# Tuning an antibody Fv against a Nif11 domain-containing protein

The target is a Nif11 domain-containing protein from Spirochaeta isovalerica.

Target sequence: MKNFIDFIIDAAKDSKLSDEFSSHVNESSHQTISSWFKEKGYDVHENECKKIIDNKDSLSSKNLGLYPY

Starting Fv, numbered sequentially along each chain: VH: EVQLEQSGAELMKPGASVKISCKATGYTFTKSAIEWIKQRPGHSLEWIGEIGPKAGKTYYNEKVKGKVTFTADASSNTAYMQLSSLTSEDSAVYYCARGGSGLDYWGQGTTLTVSS VL: DIELTQSPATLSVTPGDSVSLSCRASQSVDDFVHWYQQKSHESPRLLIKYATTLESGIPSRFSGSGSGTDFTLSINSVETEDFGVYFCQQSYGIPSTFGGGTKLDIK

In silico complex, binder last:
Amino acid sequence: MKNFIDFIIDAAKDSKLSDEFSSHVNESSHQTISSWFKEKGYDVHENECKKIIDNKDSLSSKNLGLYPY
Amino acid sequence: EVQLEQSGAELMKPGASVKISCKATGYTFTKSAIEWIKQRPGHSLEWIGEIGPKAGKTYYNEKVKGKVTFTADASSNTAYMQLSSLTSEDSAVYYCARGGSGLDYWGQGTTLTVSS
Amino acid sequence: DIELTQSPATLSVTPGDSVSLSCRASQSVDDFVHWYQQKSHESPRLLIKYATTLESGIPSRFSGSGSGTDFTLSINSVETEDFGVYFCQQSYGIPSTFGGGTKLDIK
């Protein structure tokens, strides 16, 4: 099963996936972001989902290692 | 000052539909989930579900699937919950609340009474 | 669904007493439990998030503890404004669920 690191790698290659994540993370609770990852084929622990939501401004598509310059 | 202002009390007949509104002020509406909670006298609080206000992604409690529809209008900072095919079991106070890290702000509640 | 069982159902105390309210989950929810206070004819108010974190603006006499399945809300030296109903909520899974509440009454 793919994890969060696998998600980061996949999102770097797929702008649609990256854009979906950025949109969803900005307006989700941690339990619904967990459900979203599962729908996409990623197993991301609830504690990691909490960290993601707590840091959502830093984890937008612009900040997921996709340097926009 | 975050505020969620809900539409007023509703008195409805069985079989009807109703739409409850929740207008947000004091924060960026599209940066937080809106969650909906039902409270019947003598029952626990019941999570109905959640909507992401910009993209419109919804999550429903399985118990209310087919009864409830969430929508949101980002231009008016308003979330909506529609209940269809009303029965007396739908009589309750309904709250909208801002999600994320616990439900930190709640609307004042909308009382729905369904009577024959 | 993850069931939350609150005890006791009612707790009668005198102002100045210290109390503990219990919330038990039917399975582990890590620390994904939140506590709310609801006074008569009012919306719930968030007190504690993630089991132990005091919400901004909430008096320090409130505290939370626990993880996994057993959670406690403590009120050190109850004041008259603290009487009302207290709910725990788990946000670990979908659907999110609430306990049945503990009513804190004046003795």

Every structure and binding outcome here comes from prediction, not from measurement.

## 1. Heavy-chain G52->F + Y59->F

Looking at G52->F + Y59->F, the predicted binding verdict is strongly unfavorable. The variant cannot be placed reliably on the target. In the starting design, CDR-H2 G52 lies just beside target E27, while Y59 rests against target H24, T32 and S35 and hydrogen-bonds to the T32 backbone. A ring may not fit where glycine was, or the tyrosine hydroxyl may be missed. The starting design remains the current lead.

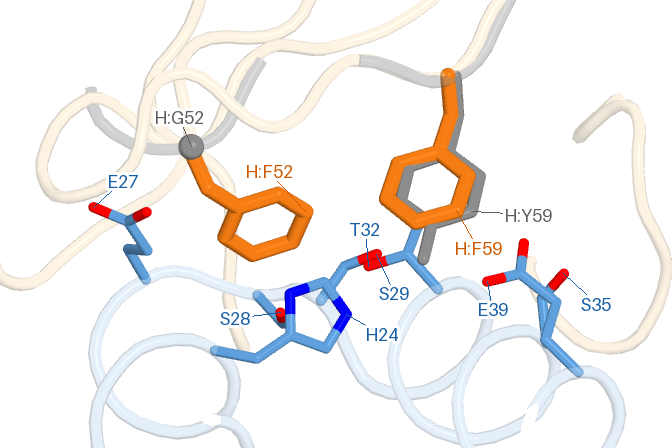
Heavy-chain G52->F + Y59->F overlaid on the earlier pose near target H24, E27 and T32, with old side chains gray, new ones orange and target residues blue. Only one of the repeated predictions is pictured each time, with dashes for its possible hydrogen bonds; the text counts only contacts that most of the models share.

## 2. Heavy-chain E50->S

The E50->S variant is predicted to keep about the same affinity. The CDR-H2 glutamate hydrogen-bonds to target S29 and T32, whereas the shorter serine only grazes T32. Heavy-chain A33 also loses touch with target S28. Perhaps the bonds barely repay the cost of stripping water from a carboxylate. E50 stays.

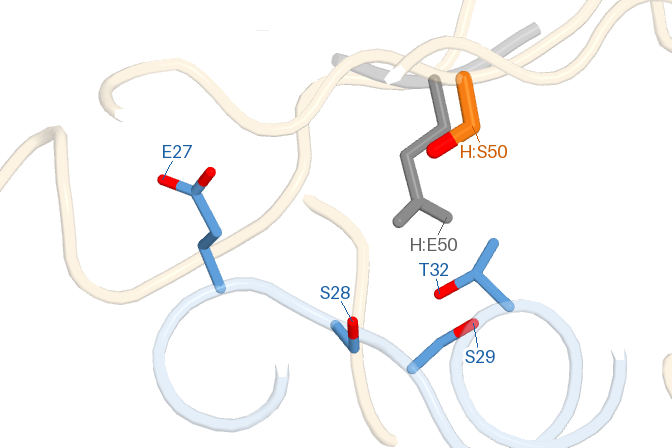
Heavy-chain E50->S beside target S29 and T32.

## 3. Heavy-chain A33->P

Swapping in A33->P is expected to make the Fv a stronger binder. This CDR-H1 alanine meets only target S28, but proline lies along E27, S28 and S29, where a target helix gives way to a loop. Its ring probably adds a close-fitting surface and stiffens CDR-H1. Although light-chain Y50 loses its hydrogen bond to target H30, this variant becomes the current lead.

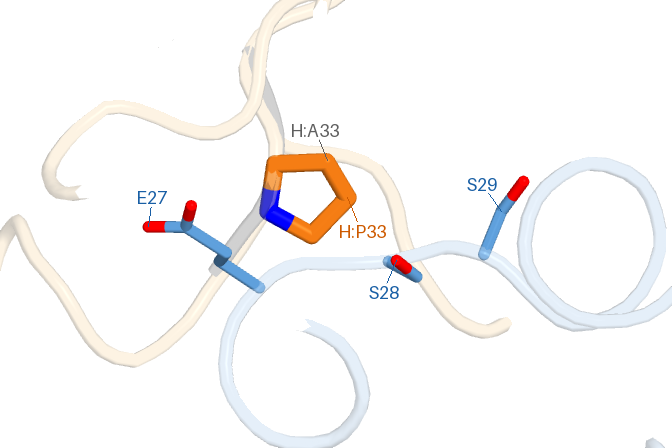
Heavy-chain A33->P beside target E27, S28 and S29.

## 4. Heavy-chain P33->I + light-chain Y50->Q

The pair P33->I + Y50->Q is computed to destabilize binding. Isoleucine reaches the same target residues as proline. In CDR-L2, glutamine keeps tyrosine's contact with target K50 but gives up H30. CDR-H2 contacts also rearrange, and heavy-chain K57 loses its salt bridge to target E39. Losing either ring could be responsible, and neither substitution is kept.

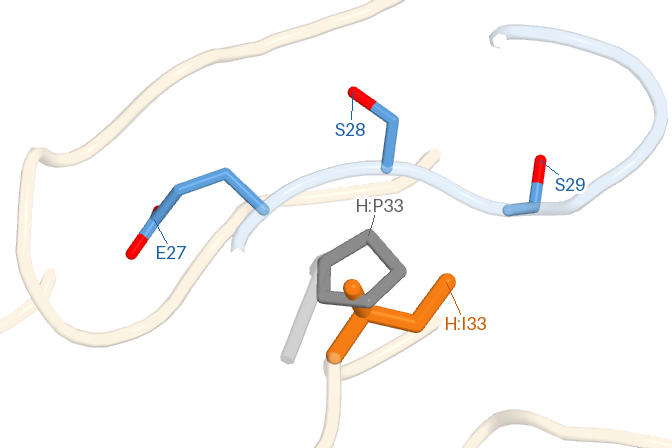
Heavy-chain P33->I beside target E27, S28 and S29.

## 5. Heavy-chain K31->R

Against this target, K31->R has essentially no predicted effect. Either residue at this CDR-H1 position makes a backbone hydrogen bond to target K56 and a salt bridge to target D57. One long, positive side chain seems to serve as well as the other, and the current lead is unchanged.

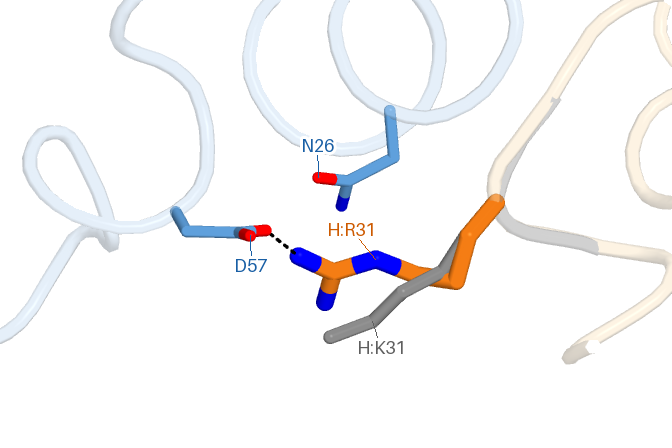
Heavy-chain K31->R near target N26 and D57.

## 6. Light-chain S91->T

For S91->T, the modelled binding verdict is neutral. Serine and threonine both offer a hydroxyl, and both hydrogen-bond from CDR-L3 to target H30. The extra methyl group appears to be tolerated without adding anything, so the substitution is dropped.

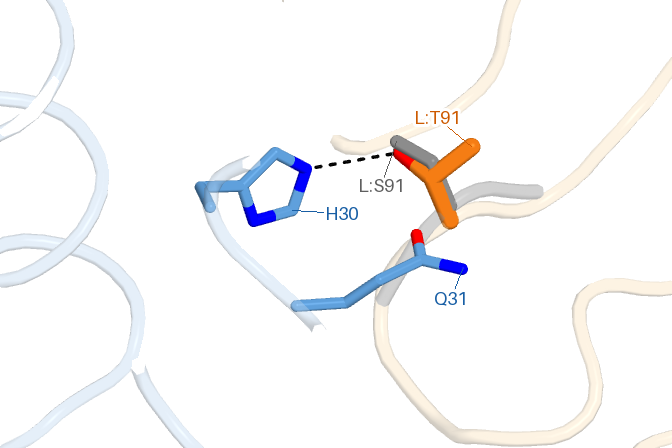
Light-chain S91->T beside target H30 and Q31.

## 7. Heavy-chain K31->R + K57->Q + light-chain Y92->D

The K31->R + K57->Q + Y92->D variant gains predicted affinity. R31 keeps lysine's contacts and adds a hydrogen bond to target N26. In CDR-H2, Q57 stays against target H24 and trades the E39 salt bridge for hydrogen bonds to target S28 and the S23 backbone.

Other changes look costly. In CDR-L3, D92 replaces a ring resting on target E46 with a like charge, and heavy-chain Y59 loses its T32 backbone bond and S35 contact. K31->R alone was neutral, so the gain probably involves the other substitutions or the combination. All three enter the current lead.

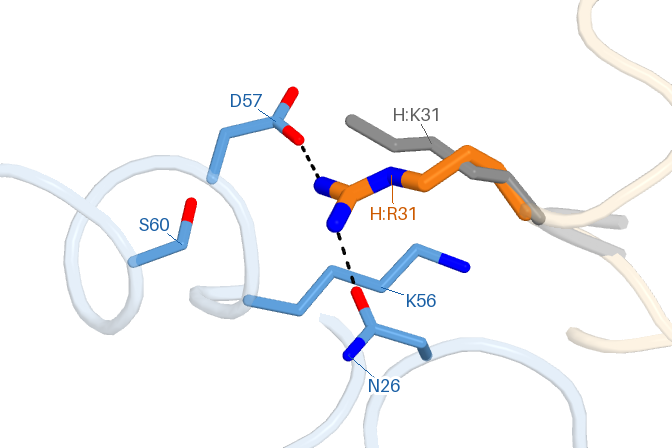
Heavy-chain K31->R near target N26, K56 and D57.

## 8. Heavy-chain A55->V + Y59->S

Introducing A55->V + Y59->S leaves a much weaker binder in the prediction. Valine preserves the CDR-H2 backbone bond to target E27 and adds contact there. Serine, however, cannot replace a tyrosine that hydrogen-bonds to target H24 and covers H24 and T32. Heavy-chain Q57 loses its hydrogen bonds too. The missing ring is the likelier cause, though valine is not tested alone. Both are discarded.

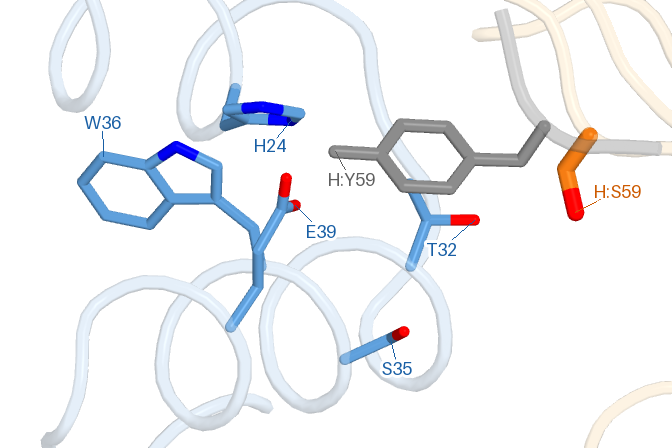
Heavy-chain Y59->S near target H24, T32 and S35.

## 9. Heavy-chain R31->F

The substitution R31->F is predicted to destabilize binding severely. The backbone bond to target K56 survives and the ring finds target Y69, but the N26 hydrogen bond and D57 salt bridge disappear. With lysine and arginine interchangeable in step 5, this isolated change suggests that the site favors a positive charge. R31 stays.

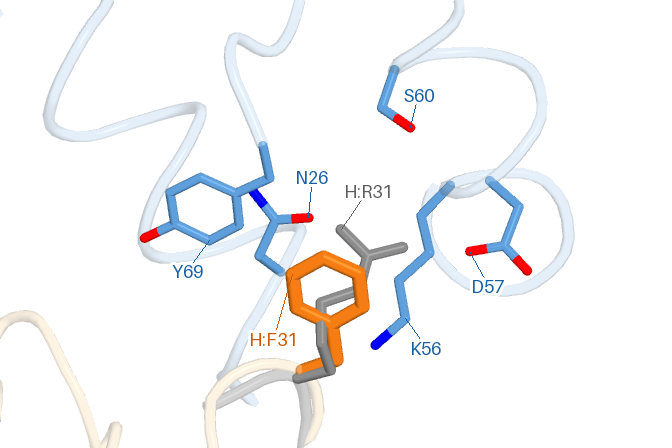
Heavy-chain R31->F among target N26, K56, D57 and Y69.

## 10. Heavy-chain T30->Q + light-chain F32->R + D92->N

Taken together, T30->Q + F32->R + D92->N are computed to be highly unfavorable. Heavy-chain position 30 only skims target N26 and E27 either way, and N92 removes a negative charge near target E46 while making little contact.

The largest change is in CDR-L1, where F32 sits among target H30, E46, N47 and K50. Arginine hydrogen-bonds to N47 and the E46 backbone, but leaves H30 and brings positive charge beside K50. The patch may prefer an aromatic face. None of the three is kept.

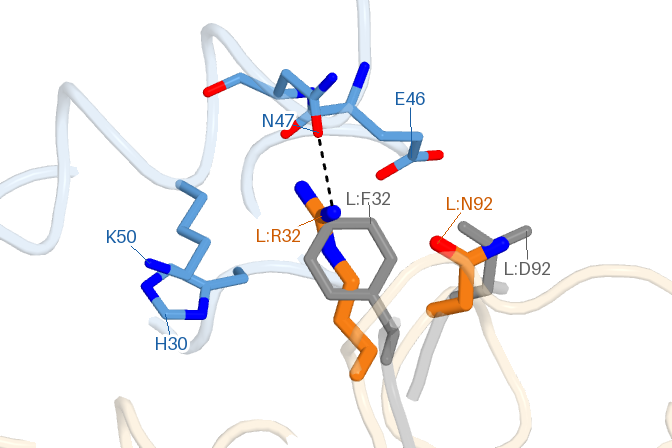
Light-chain F32->R + D92->N near target H30, E46, N47 and K50.

## 11. Light-chain I94->L + S96->T

With I94->L + S96->T, the predicted binding verdict is favorable. Both lie in CDR-L3. Isoleucine contacts target Q31, while leucine, which branches farther from the backbone, also reaches S35, one helical turn along. Position 96 only brushes Q31 before and after, and light-chain S91 loses a backbone bond to target H30. Leucine's reach is a plausible but unisolated explanation, and both substitutions join the current lead.

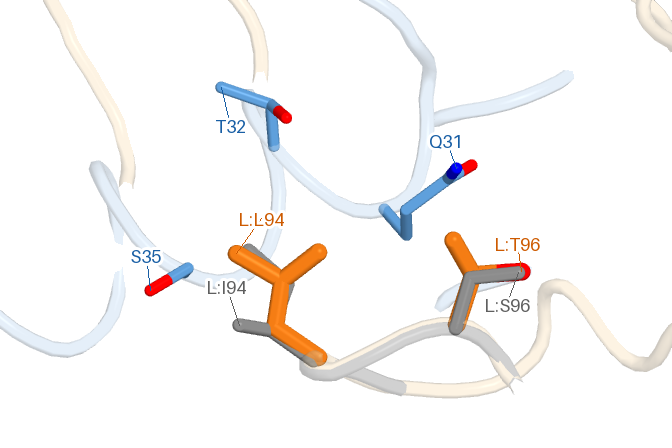
Light-chain I94->L + S96->T beside target Q31, T32 and S35.

## 12. Heavy-chain R31->P + light-chain D92->W + G93->Y

The R31->P + D92->W + G93->Y variant loses a great deal of predicted affinity. Proline leans on target N26 and E27 but gives up all of arginine's polar bonds, including the backbone bond to K56. W92 lies against target E46 and N47, Y93 finds no lasting partner where glycine skimmed Q31, and light-chain L94 slips off target S35. Losing R31 could be enough, as in step 9. The current lead stands.

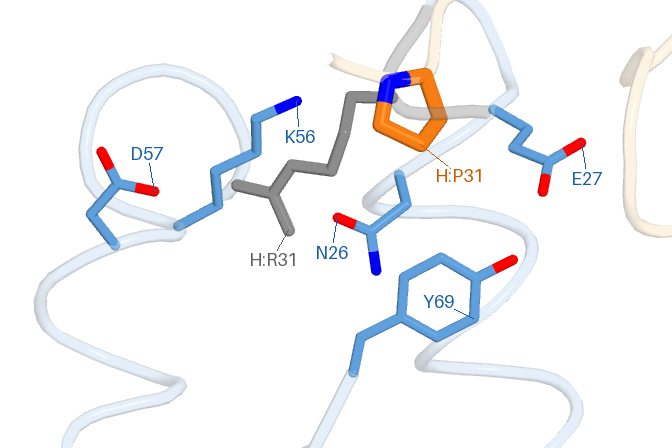
Heavy-chain R31->P near target N26, E27, K56 and D57.

## 13. Heavy-chain P33->A + A55->F

Swapping in P33->A + A55->F is expected to leave a far weaker binder, and no trustworthy bound arrangement emerges. In the current lead, P33 meets target E27 and S28, and the A55 backbone bonds to E27. Earlier designs with A33 did dock, so suspicion falls on a bulky phenylalanine beside E27, or on the combination. Neither is retained.

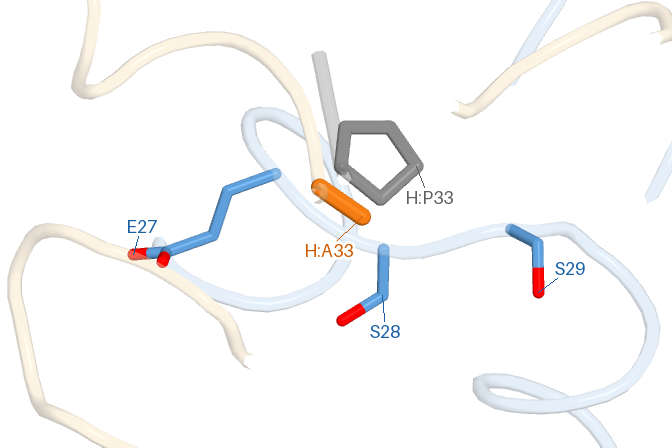
Heavy-chain P33->A beside target E27, S28 and S29.

## 14. Heavy-chain G52->D + light-chain D30->N + G93->P

The set G52->D + D30->N + G93->P is computed to be strongly destabilizing for binding. Again the Fv has no dependable placement. The original residues only graze target E27, H45 and Q31, respectively. Aspartate could crowd or repel E27, and proline could distort CDR-L3. Together with step 1, this hints that heavy-chain position 52 needs to stay small. The set is dropped.

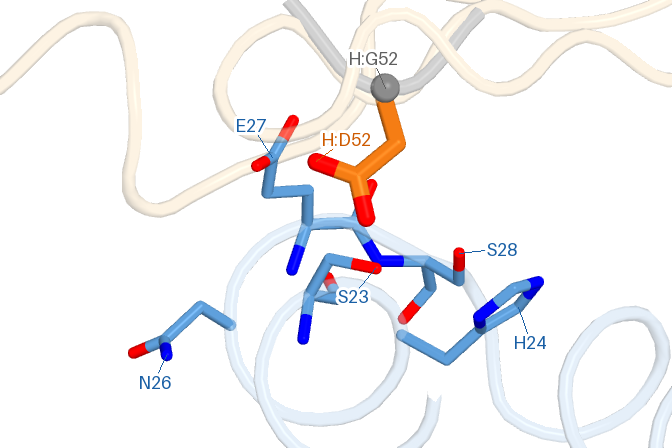
Heavy-chain G52->D overlaid on the earlier pose near target N26, E27 and S28.

## 15. Heavy-chain R31->L + Q57->K

Against this target, R31->L + Q57->K is predicted to be very unfavorable. Leucine touches target N26 and keeps the K56 backbone bond, but cannot hydrogen-bond to N26 or pair with D57. Lysine loses glutamine's bonds to target S23 and S28 and only skirts H24 and E39. Light-chain S91 regains its backbone bond to target H30, apparently too little to offset these polar losses. R31 and Q57 stay.

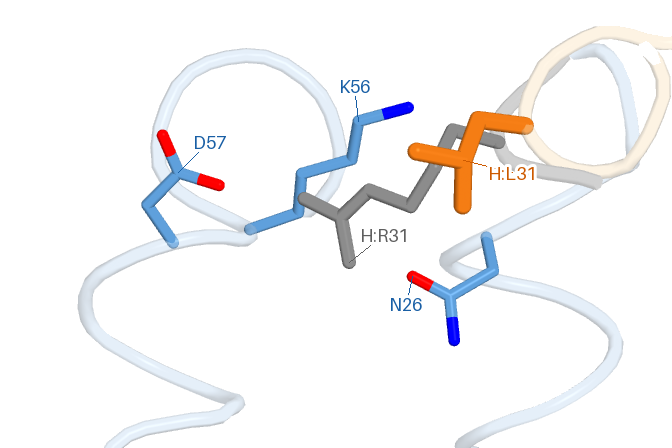
Heavy-chain R31->L near target N26, K56 and D57.

## 16. Heavy-chain G100->N + light-chain S91->D

Looking at G100->N + S91->D, the modelled binding verdict is favorable. In CDR-H3, glycine lightly touches target S29, H30 and I53, while asparagine has no persistent target contact. D91 exchanges serine's hydrogen bond to target H30 for close contact with H30 and Q31, and heavy-chain R31 settles against target K56. Aspartate may suit the neighboring histidine, but the contacts do not clearly explain the gain. This variant becomes the current lead.

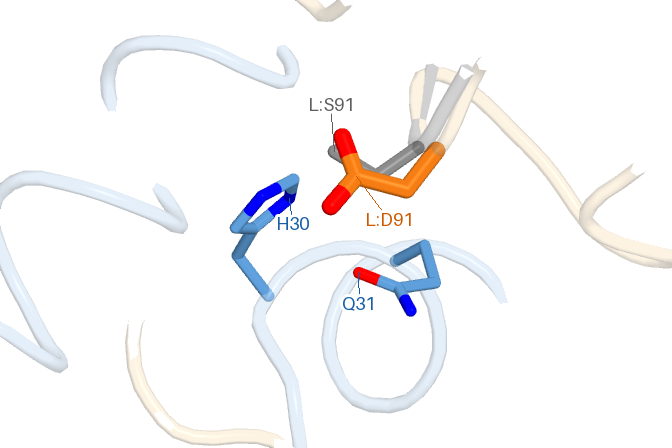
Light-chain S91->D beside target H30 and Q31.

## 17. Heavy-chain P33->A + Q57->K + N100->G

The P33->A + Q57->K + N100->G variant suffers a large loss of predicted affinity. All three restore starting residues. A33 touches target S28 and forms a backbone bond with E27, but lacks proline's spread across E27 to S29. K57 keeps glutamine's contact with target H24 and recovers the E39 salt bridge, and G100 again grazes target S29 and H30.

Elsewhere, heavy-chain Y59 regains contacts while light-chain Y50 loses its bond to target H30. Step 3 suggests that removing proline contributes, and the restored polar bonds evidently do not compensate. The current lead stands.

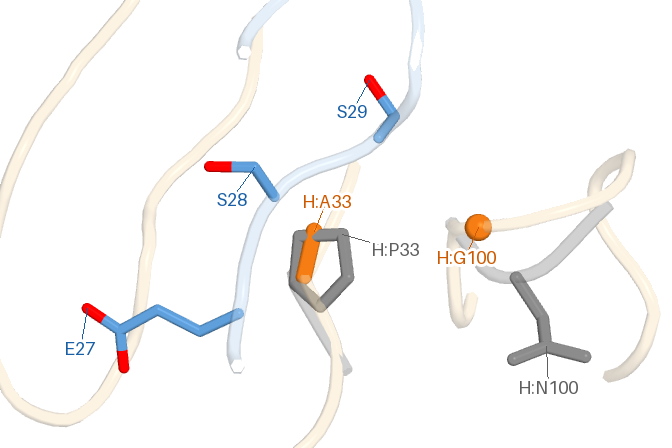
Heavy-chain P33->A + N100->G, shown with target E27, S28 and S29.

## 18. Heavy-chain I51->T + light-chain D92->N

Introducing I51->T + D92->N is expected to leave an about equally good binder. CDR-H2 position 51 hardly meets target E27 with either side chain. N92 removes the like charge near target E46. Light-chain G93 gains a backbone bond to E46 and L94 reaches target T32, while light-chain Y50 loses its H30 bond. These shifts may cancel, or the repulsion may be mild. Neither substitution is kept.

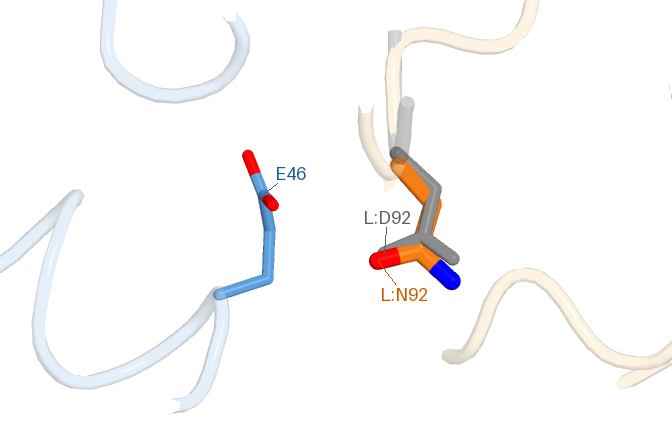
Light-chain D92->N beside target E46.

## What this target wants from a binder

The best design comes from step 16 and is predicted to bind far better than the start, with a confidently modelled interface. It carries heavy-chain K31->R + A33->P + K57->Q + G100->N and light-chain S91->D + Y92->D + I94->L + S96->T.

Final sequence: VH: EVQLEQSGAELMKPGASVKISCKATGYTFTRSPIEWIKQRPGHSLEWIGEIGPKAGQTYYNEKVKGKVTFTADASSNTAYMQLSSLTSEDSAVYYCARGNSGLDYWGQGTTLTVSS VL: DIELTQSPATLSVTPGDSVSLSCRASQSVDDFVHWYQQKSHESPRLLIKYATTLESGIPSRFSGSGSGTDFTLSINSVETEDFGVYFCQQDDGLPTTFGGGTKLDIK

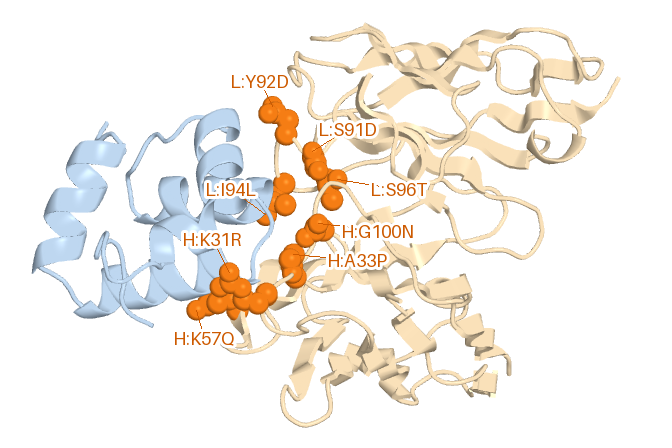
The final complex, with the target pale blue, the binder pale orange and side chains that differ from the start as orange spheres.

The predictions most clearly favor a long, positive side chain at heavy-chain 31, paired with target D57, and proline at heavy-chain 33, against target E27 to S29. These preferences rest on single substitutions.

The remaining preferences come from combined changes and are less certain. In the heavy chain, the predictions favor small residues at 52 and 55, in the loop whose backbone holds target E27, along with glutamine at 57 and tyrosine at 59 against target H24. In the light chain, they favor aromatic F32 and Y50 around target H30 and K50, aspartate at 91 beside H30 and Q31, and leucine at 94 reaching S35. Heavy-chain 50 tolerates serine, and light-chain 92 appears to accept aspartate or asparagine.

The predictions argue against nonpolar residues at heavy-chain 31, bulk or negative charge at heavy-chain 52, and replacing the aromatic residues at heavy-chain 59 or light-chain 32 and 50 with polar ones, even when the replacement brings new hydrogen bonds.